The nanobody in this study covers a patch of bis(5'-nucleosyl)-tetraphosphatase [asymmetrical] built mostly from strands and the loops beside them. The surface is rich in aromatic rings, with histidines, threonines and charged side chains among them.

Target sequence: MRRERSAGAVVFNPKIKKYLLLHYPTGHWDFPKGHVEKGEKDVEAAKREIFEETGLEIEILFGFNEIIKYHFKEHGMLIEKKVVYFLGITEKEEVRLSYEHDGYAWLSYEDALNRITYDLSKKVLMKAHLFLQNLGYSS

Starting nanobody: EVQLVESGGGLVQAGGSLRLFCAASGFSISDYEVAWLRQAPGKRREWVALILSDGSTKYADSVKDRFTISRDNAKNTVSLQMNSLKPEDTAIYFCARTLFGNITLWGQGTQVTVSS

Co-folded model of the target and the binder:
Amino acid sequence: MRRERSAGAVVFNPKIKKYLLLHYPTGHWDFPKGHVEKGEKDVEAAKREIFEETGLEIEILFGFNEIIKYHFKEHGMLIEKKVVYFLGITEKEEVRLSYEHDGYAWLSYEDALNRITYDLSKKVLMKAHLFLQNLGYSS
Amino acid sequence: EVQLVESGGGLVQAGGSLRLFCAASGFSISDYEVAWLRQAPGKRREWVALILSDGSTKYADSVKDRFTISRDNAKNTVSLQMNSLKPEDTAIYFCARTLFGNITLWGQGTQVTVSS
């Protein structure tokens, strides 16, 4: 079994009370994320990938991370994919998408929950929303 | 051994229809999502349609209401019905196996040419 690791973040803008979603080339809506490079910590990868994909610099909130795991076969080998999601904030709205994405949206909690393609990612959003509420954010 | 093979492409007049097939071998399509993408000459590859393992579907705005993606897990295939074809639909059409938004396998593509 081979293991692959990605990192990303739920990105919340407290000024407009909205979450950022990206539209991926495969047609799905999800949080920004990308591969963790050799020798790179997950939190460093998340910040780097979000900046590369969106131009946003985010502040990572301590105490939140959520992990999604799934498996597939490639050339007879089982691959385990792990994505670690942090929670980050920014007050900037301007997104400069990388070439690899064809859309983005800032969405309220309810609209983001409905827009996200995958149930596992909806669960991550629900946990991030609760975490923000417990910190006194109104989203 | 593990592969996707597209078929059903060809030359068709504007307003016509084609049905593309994506046949999987070496794995069960039922465990995966499948996307259709296309690439016109001189343009970037663009997403066309997505079908999830539960059968739910998404479409690019440019093909909405004209194209239908469907899966047949018993035959291990996904298909793309393309109606009301326009010259701008001319492209190489690829199916891709995806899982949680990652492309895990590409087909080799099938040419669709729509003449005016």
């Amino acid at each position: 079994m081979r293991r692959e690791r990605s990192a990303g973040a739920v990105v919340f803008n407290p000024k407009i009370k909205k979450y950022l979603l990206l539209h991926y080339p495969t047609g799905h809506w999800d949080f920004p994320k990308g591969h963790v490079e050799k020798g790179e910590k997950d939190v460093e990868a998340a910040k780097r990938e979000i900046f590369e994909e969106t131009g946003l610099e985010i502040e990572i909130l301590f105490g939140f991370n959520e992990i999604i795991k799934y498996h597939f076969k490639e050339h007879g080998m089982l691959i385990e994919k792990k994505v670690v999601y942090f929670l980050g904030i920014t007050e900037k709205e301007e997104v400069r998408l990388s070439y690899e994405h064809d859309g983005y949206a800032w969405l309220s909690y309810e609209d983001a929950l409905n827009r996200i393609t995958y149930d596992l990612s909806k669960k991550v959003l629900m946990k991030a929303h609760l975490f923000l509420q417990n910190l006194g954010y109104s989203s | 051994e593990v592969q996707l093979v597209e078929s059903g492409g060809g030359l068709v007049q504007a307003g016509g229809s084609l049905r593309l097939f994506c046949a999987a071998s070496g794995f069960s399509i039922s465990d995966y999502e499948v996307a259709w993408l296309r690439q016109a000459p001189g343009k970037r590859r663009e997403w066309v349609a997505l079908i999830l393992s539960d059968g739910s579907t998404k479409y690019a705005d440019s093909v909405k209401d004209r194209f239908t993606i469907s899966r047949d897990n018993a035959k291990n295939t996904v298909s793309l019905q393309m109606n009301s074809l326009k010259p701008e639909d001319t492209a190489i059409y690829f199916c891709a196996r995806t899982l949680f938004g990652n492309i895990t396998l590409w087909g080799q593509g099938t040419q669709v040419t729509v003449s005016s």

Residues are numbered sequentially along each chain, not by an antibody scheme. Every structure and outcome here comes from a computer prediction, and none from an experiment.

At the start, the binder's CDR3 lies against target T26, Y70, F72, Y118 and L120. CDR1 reaches target F72, K73 and Y118, CDR2 meets target T117, and framework residue W47 rests on target H23, T26 and G27. All substitutions are in the binder, and each mutant is compared with the parent sequence, the best design up to that point.

The first mutant, F100V, changes a CDR3 phenylalanine that lies against target Y70, Y118 and L120. It underperforms in silico, and no reliable binding pose emerges. Valine is also hydrophobic, but it is probably too short to span these side chains.

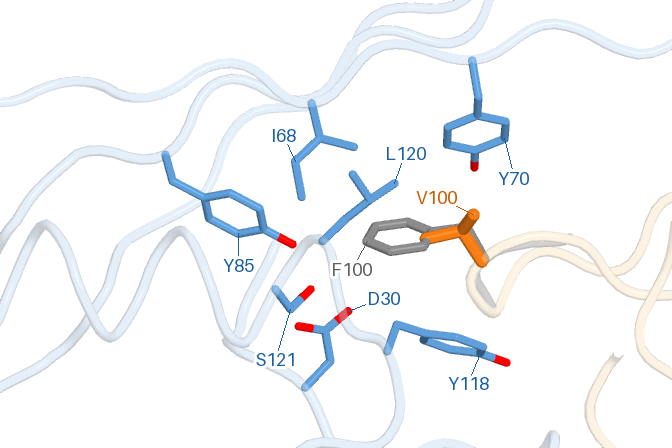
F100V near target Y70, Y118 and L120, with the old side chain in gray, the new one in orange and target residues in blue. Only one of the repeated predictions is pictured each time, with dashes for its possible hydrogen bonds; only those that persist from model to model count as bonds in the text.

F100I replaces the same ring, with the same three partners. This mutant performs about level with the parent sequence and is not kept. Isoleucine holds both target tyrosines, though not L120, so one carbon more than valine seems to supply enough bulk.

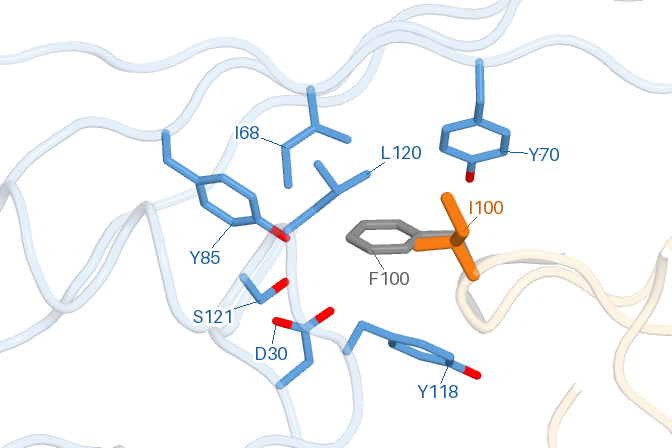
F100I among target I68, Y70, Y118 and L120.

K58Q+F100A+T104F alters F100 again, along with K58 in CDR2, which has no lasting contact, and T104 in CDR3, which leans on target F72. The mutant underperforms by a wide margin in silico, and its placement is uncertain. Alanine removes even more bulk than valine, a plausible cause, although the other substitutions may contribute.

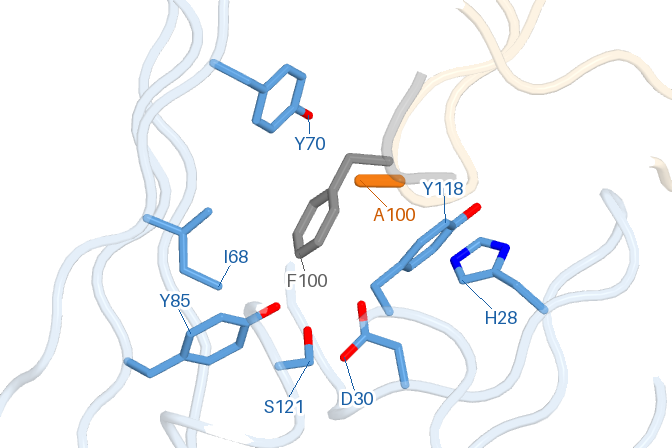
F100A laid onto the parent's pose, near target Y70 and Y118.

In E33D+L50K+F100L, the change at F100 joins two others. E33 in CDR1 hydrogen-bonds to target Y118 and lies against it, while L50 in CDR2 grazes target T26, G27 and H28. In silico, the mutant badly underperforms, with no dependable pose. A shorter acid may miss Y118, and lysine may put a charge in a tight space, but the effects cannot be separated.

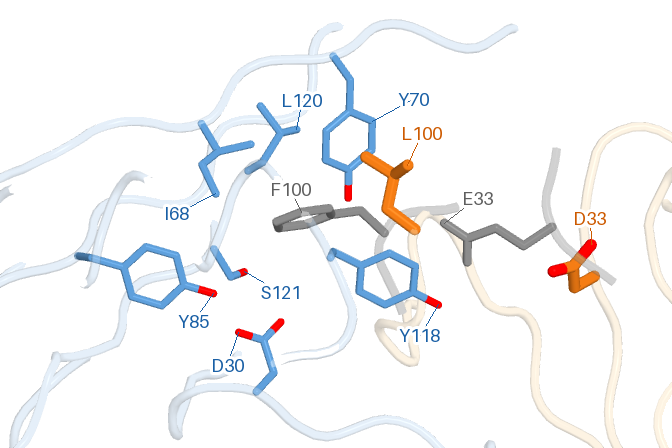
F100L and E33D near target Y70, Y118 and L120.

N102Y+T104Y puts two rings into CDR3, where N102 hydrogen-bonds to target Y70 and T104 touches target F72. The pair underperforms, and the model cannot settle on a complex. Aromatic target residues do not automatically call for aromatic partners, and these two may simply crowd the loop.

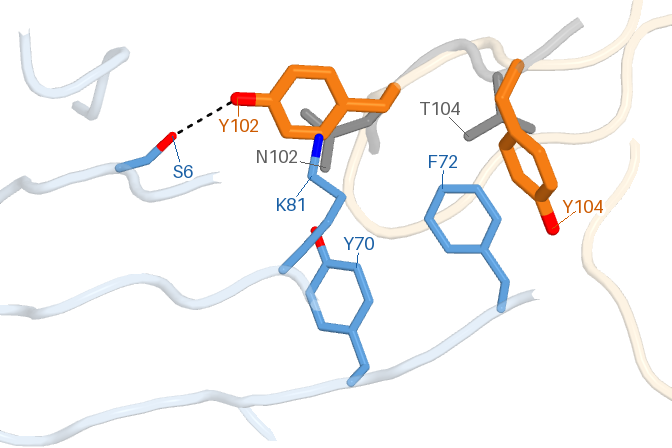
N102Y and T104Y beside target Y70, F72 and K81.

L50Y+R97N enlarges the lightly engaged L50 and replaces R97, a CDR3 residue hydrogen-bonded to the backbone of target K73. The result is severe underperformance in silico, without a trustworthy pose. Asparagine probably lacks arginine's reach, and tyrosine may not fit beside target G27 and H28.

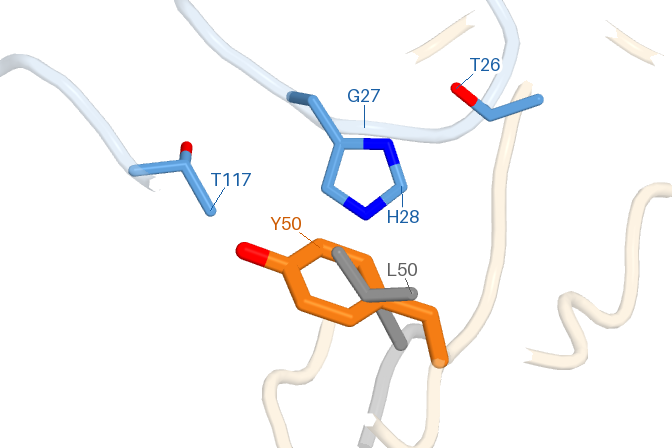
L50Y next to target T26, G27 and H28.

L99V+N102E trims the CDR3 leucine resting on target Y70 and F72, and changes the asparagine bonded to Y70. This mutant outperforms in silico and becomes the parent sequence. V99 retains both aromatic contacts. E102 keeps the hydrogen bond and adds a salt bridge to target K81, despite lying near the like charge of target E4. The new ion pair is the likeliest explanation, though neither substitution is tested alone.

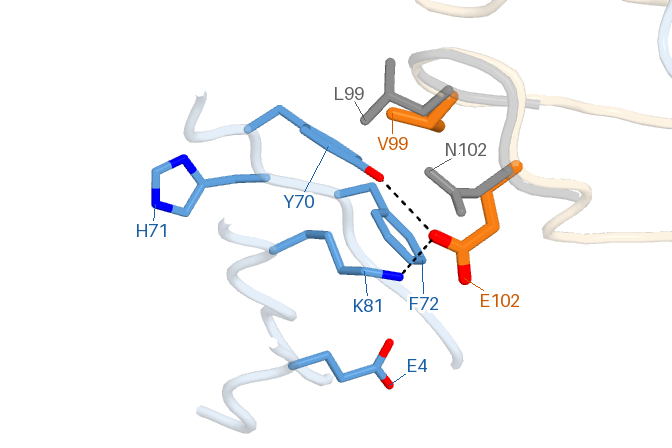
N102E and L99V with target E4, Y70, F72 and K81.

F100P+E102D acts on that salt-bridging glutamate and on F100, which now touches target I68 as well as Y70, Y118 and L120. It underperforms heavily, leaving no credible pose. Proline removes the ring and constrains the backbone, while aspartate keeps the charge but may be too short to reach both Y70 and K81.

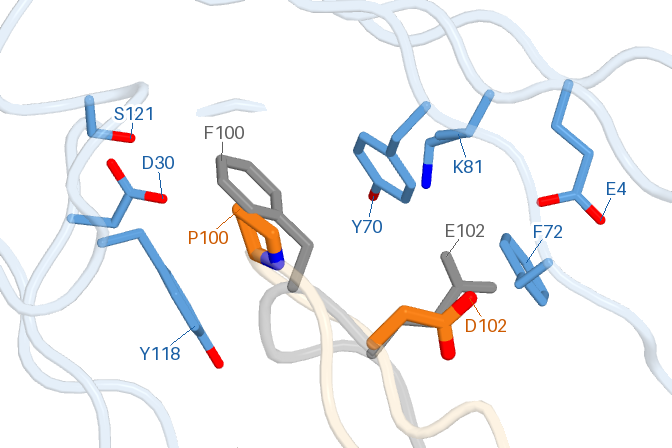
F100P and E102D near target Y70, K81 and Y118.

F100Y adds a hydroxyl to the ring that meets those four target residues. Performance in silico is essentially unchanged, so phenylalanine stays. The tyrosine contacts target Y70, Y118 and L120 but not I68, while binder E102 settles against Y70 and no longer lies close to target E4. The site appears to accept the hydroxyl without rewarding it.

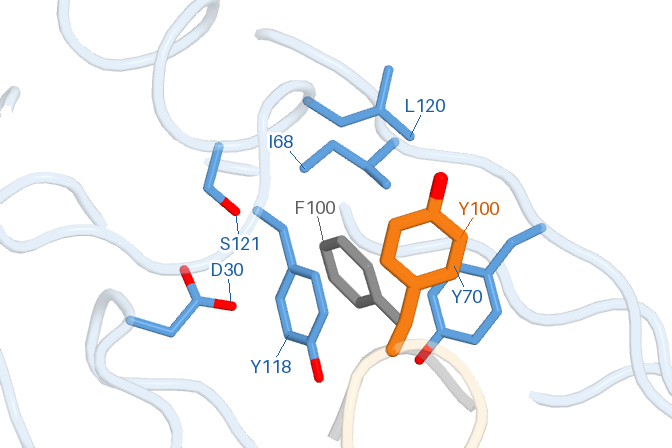
F100Y among target D30, Y70, Y118 and L120.

L50Q+L52F changes two CDR2 leucines, the first now against target H28 and the second against target T117. The mutant strongly underperforms in silico, and its position on the target is unresolved. Added polarity at 50 or added bulk at 52 could each spoil a close fit.

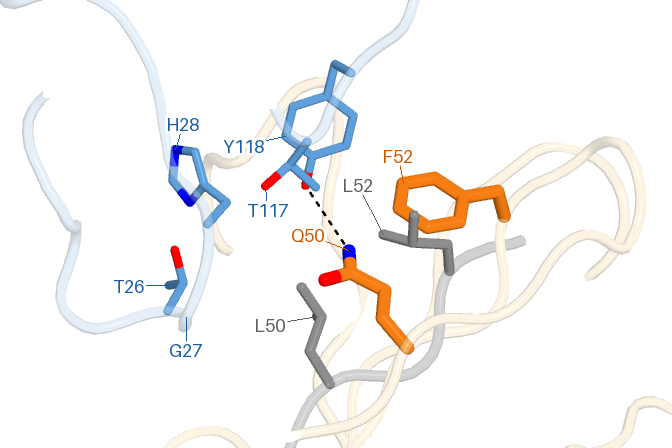
L50Q and L52F facing target H28, T117 and Y118.

F100S exchanges the ring lying on target I68, Y70, Y118 and L120 for a small polar group. Taken alone, it underperforms by a large margin and yields no reliable pose. Together with the valine, isoleucine and tyrosine results, this suggests the site needs a sizeable nonpolar surface.

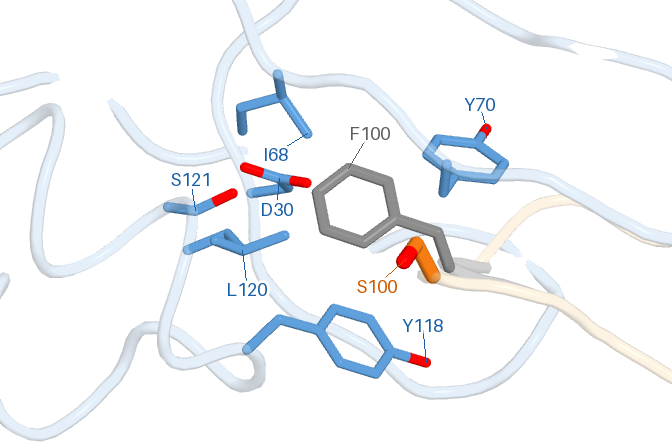
F100S near target I68, Y70, Y118 and L120.

F100L+E102S replaces that ring as well as the glutamate bonded to target Y70 and K81. In silico, it underperforms the parent sequence. Leucine still meets target Y70 and Y118 but loses I68 and L120, and serine only brushes Y70 and K81. Since isoleucine was tolerated with similar contacts, the missing bonds at 102 may be the larger cost.

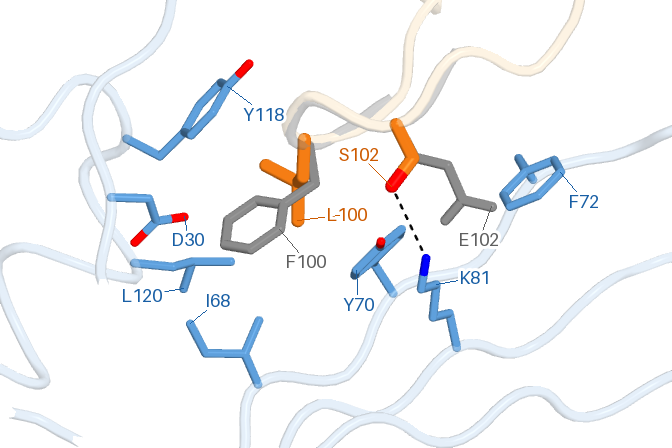
F100L and E102S with target Y70, K81 and Y118.

K58Y changes the CDR2 lysine that makes no consistent contact with the target. The mutant outperforms in silico and is carried forward. Y58 lies against target T117, which binder L52 also touches. A rigid ring probably offers a packing surface that the flexible lysine did not, extending the interface at its edge.

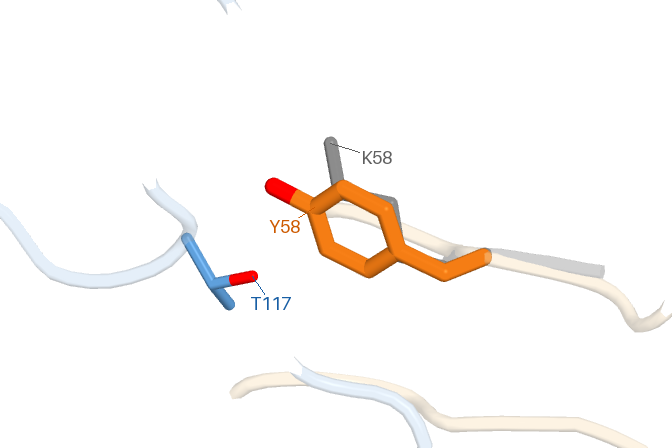
K58Y beside target T117.

G101T gives a side chain to the CDR3 glycine whose backbone hydrogen-bonds to target T26 and Y118. This single substitution underperforms. Threonine touches target Y24, H28, D30 and K33 and hydrogen-bonds to K33, while binder L50 and F100 gain contacts around H28. However, both of glycine's backbone bonds disappear, and F100 leaves target L120. The new contacts apparently do not repay those losses.

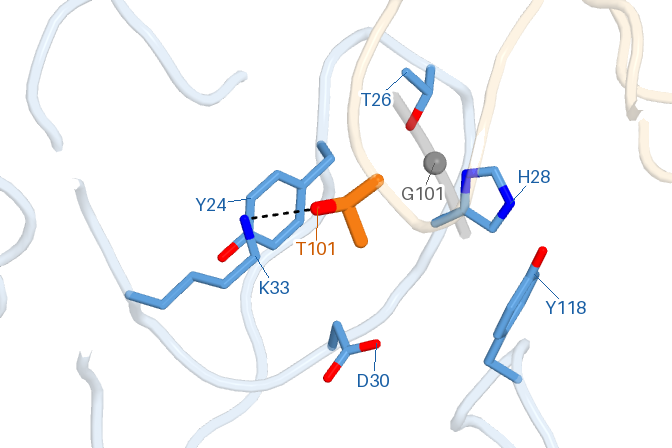
G101T among target Y24, T26, H28, K33 and Y118.

E33D+Y58Q shortens the acid bonded to target Y118 and removes the ring on target T117. Against the parent sequence, it underperforms in silico. D33 now hardly reaches Y118, and Q58 trades packing for a hydrogen bond to T117. Binder V99 also loses target Y70, and F100 loses I68. Either substitution could be responsible, since each gives up a packing contact.

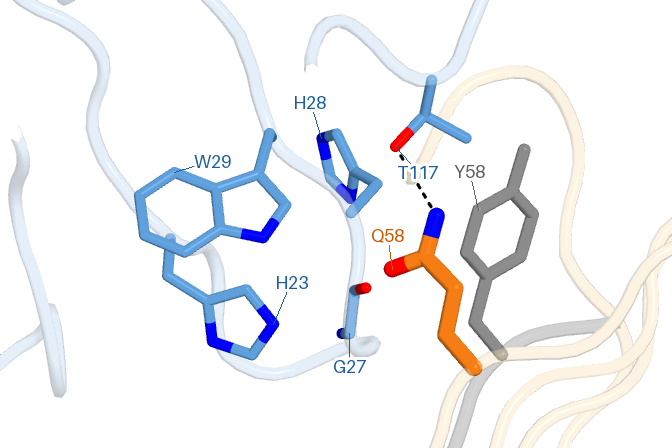
Y58Q near target H28 and T117.

G101T+T104M changes the backbone-bonded glycine together with the threonine on target F72. The combination underperforms drastically. T101 again meets target Y24, H28 and K33 without the original backbone bonds, and M104 still touches F72. Binder E33 gains a hydrogen bond to target H28, but F100 loses I68 and L120, and E102 loses its bond to Y70. As the drop exceeds that of G101T alone, methionine probably adds a penalty in this setting.

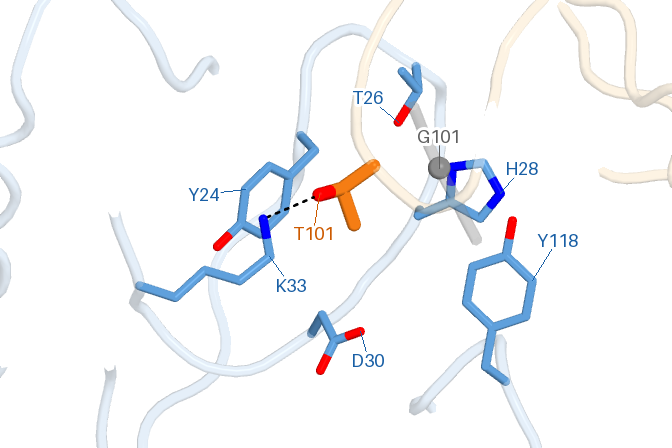
G101T with target Y24, H28, D30 and K33.

S56T+T98V+G101T combines the glycine substitution with changes to S56 in CDR2, which has no regular target contact, and T98 in CDR3, which rests on target T26. This mutant outperforms in silico and takes over as the parent sequence. T56 remains unengaged, and V98 stays on T26. T101 touches target Y24, H28 and Y118, hydrogen-bonds to K33 and, this time, keeps the backbone bond to Y118. Binder E33 and L50 gain contacts with H28, although F100 loses L120 and E102 loses its bond to Y70.

Because G101T underperformed alone, the gain depends on at least one of its companions. Valine is shaped like threonine but lacks the hydroxyl, so V98 may help the loop seat differently, though the contacts do not establish this.

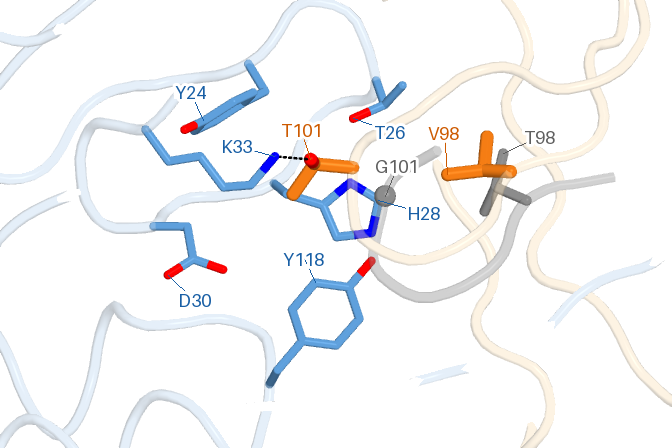
G101T and T98V near target Y24, T26, H28, K33 and Y118.

L50I+F100Y+T101P alters three engaged residues. L50 lies on target G27 and H28, F100 now meets target K33, I68, Y70, V83 and Y118, and T101 bonds to K33 and Y118. The mutant underperforms sharply in silico, and no convincing pose is found. Proline is the main suspect, as it has neither a hydroxyl nor a backbone NH to donate, but the other two changes are untested alone in this parent.

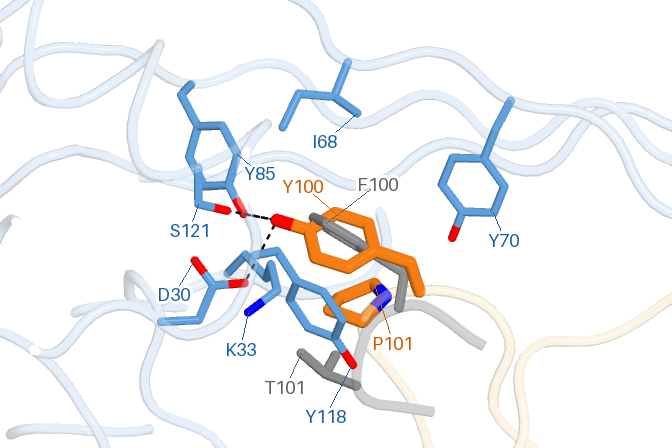
F100Y and T101P near target K33, Y70 and Y118.

The best design overall carries S56T+K58Y+T98V+L99V+G101T+N102E. It far outperforms the starting nanobody in silico, and its interface is predicted with confidence.

Final sequence: EVQLVESGGGLVQAGGSLRLFCAASGFSISDYEVAWLRQAPGKRREWVALILSDGTTYYADSVKDRFTISRDNAKNTVSLQMNSLKPEDTAIYFCARVVFTEITLWGQGTQVTVSS

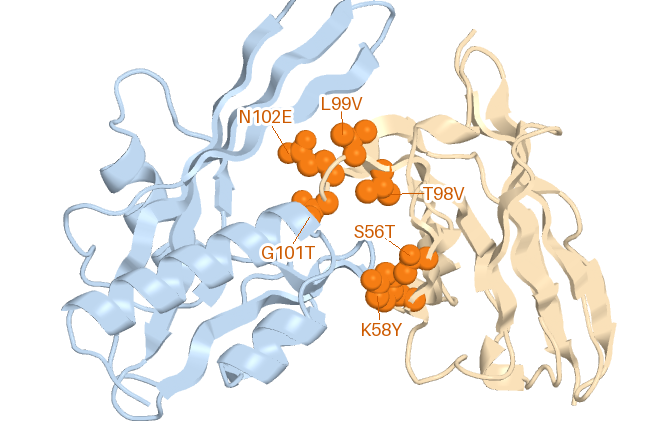
The final complex, with the target in pale blue, the binder in pale orange and side chains that differ from the start as orange spheres.

For this target, the predictions favor a CDR3 centered on a large hydrophobic residue at binder position 100, against target Y70 and Y118. Phenylalanine suits it, and isoleucine and tyrosine were tolerated in earlier parents. Around it, the favored design has valines at 98 and 99 on target T26, Y70 and F72, a glutamate at 102 reaching target K81, and a small threonine at 104 on F72. Threonine at 101, bonded to target K33 and Y118, is favored only alongside S56T+T98V.

Outside CDR3, the predictions favor a tyrosine at 58 on target T117. They also support keeping binder E33 bonded to target H28 and Y118, and compact leucines at 50 and 52. Framework residues R44, on target Y99, and W47 contribute to the modelled interface but were never varied.

The clearest thing to avoid is a small side chain at binder position 100. With less certainty, since these changes came in combinations, the predictions also disfavor proline at 100 or 101, shorter acids at 33 and 102, larger residues at 104, and replacing L50, L52 or R97.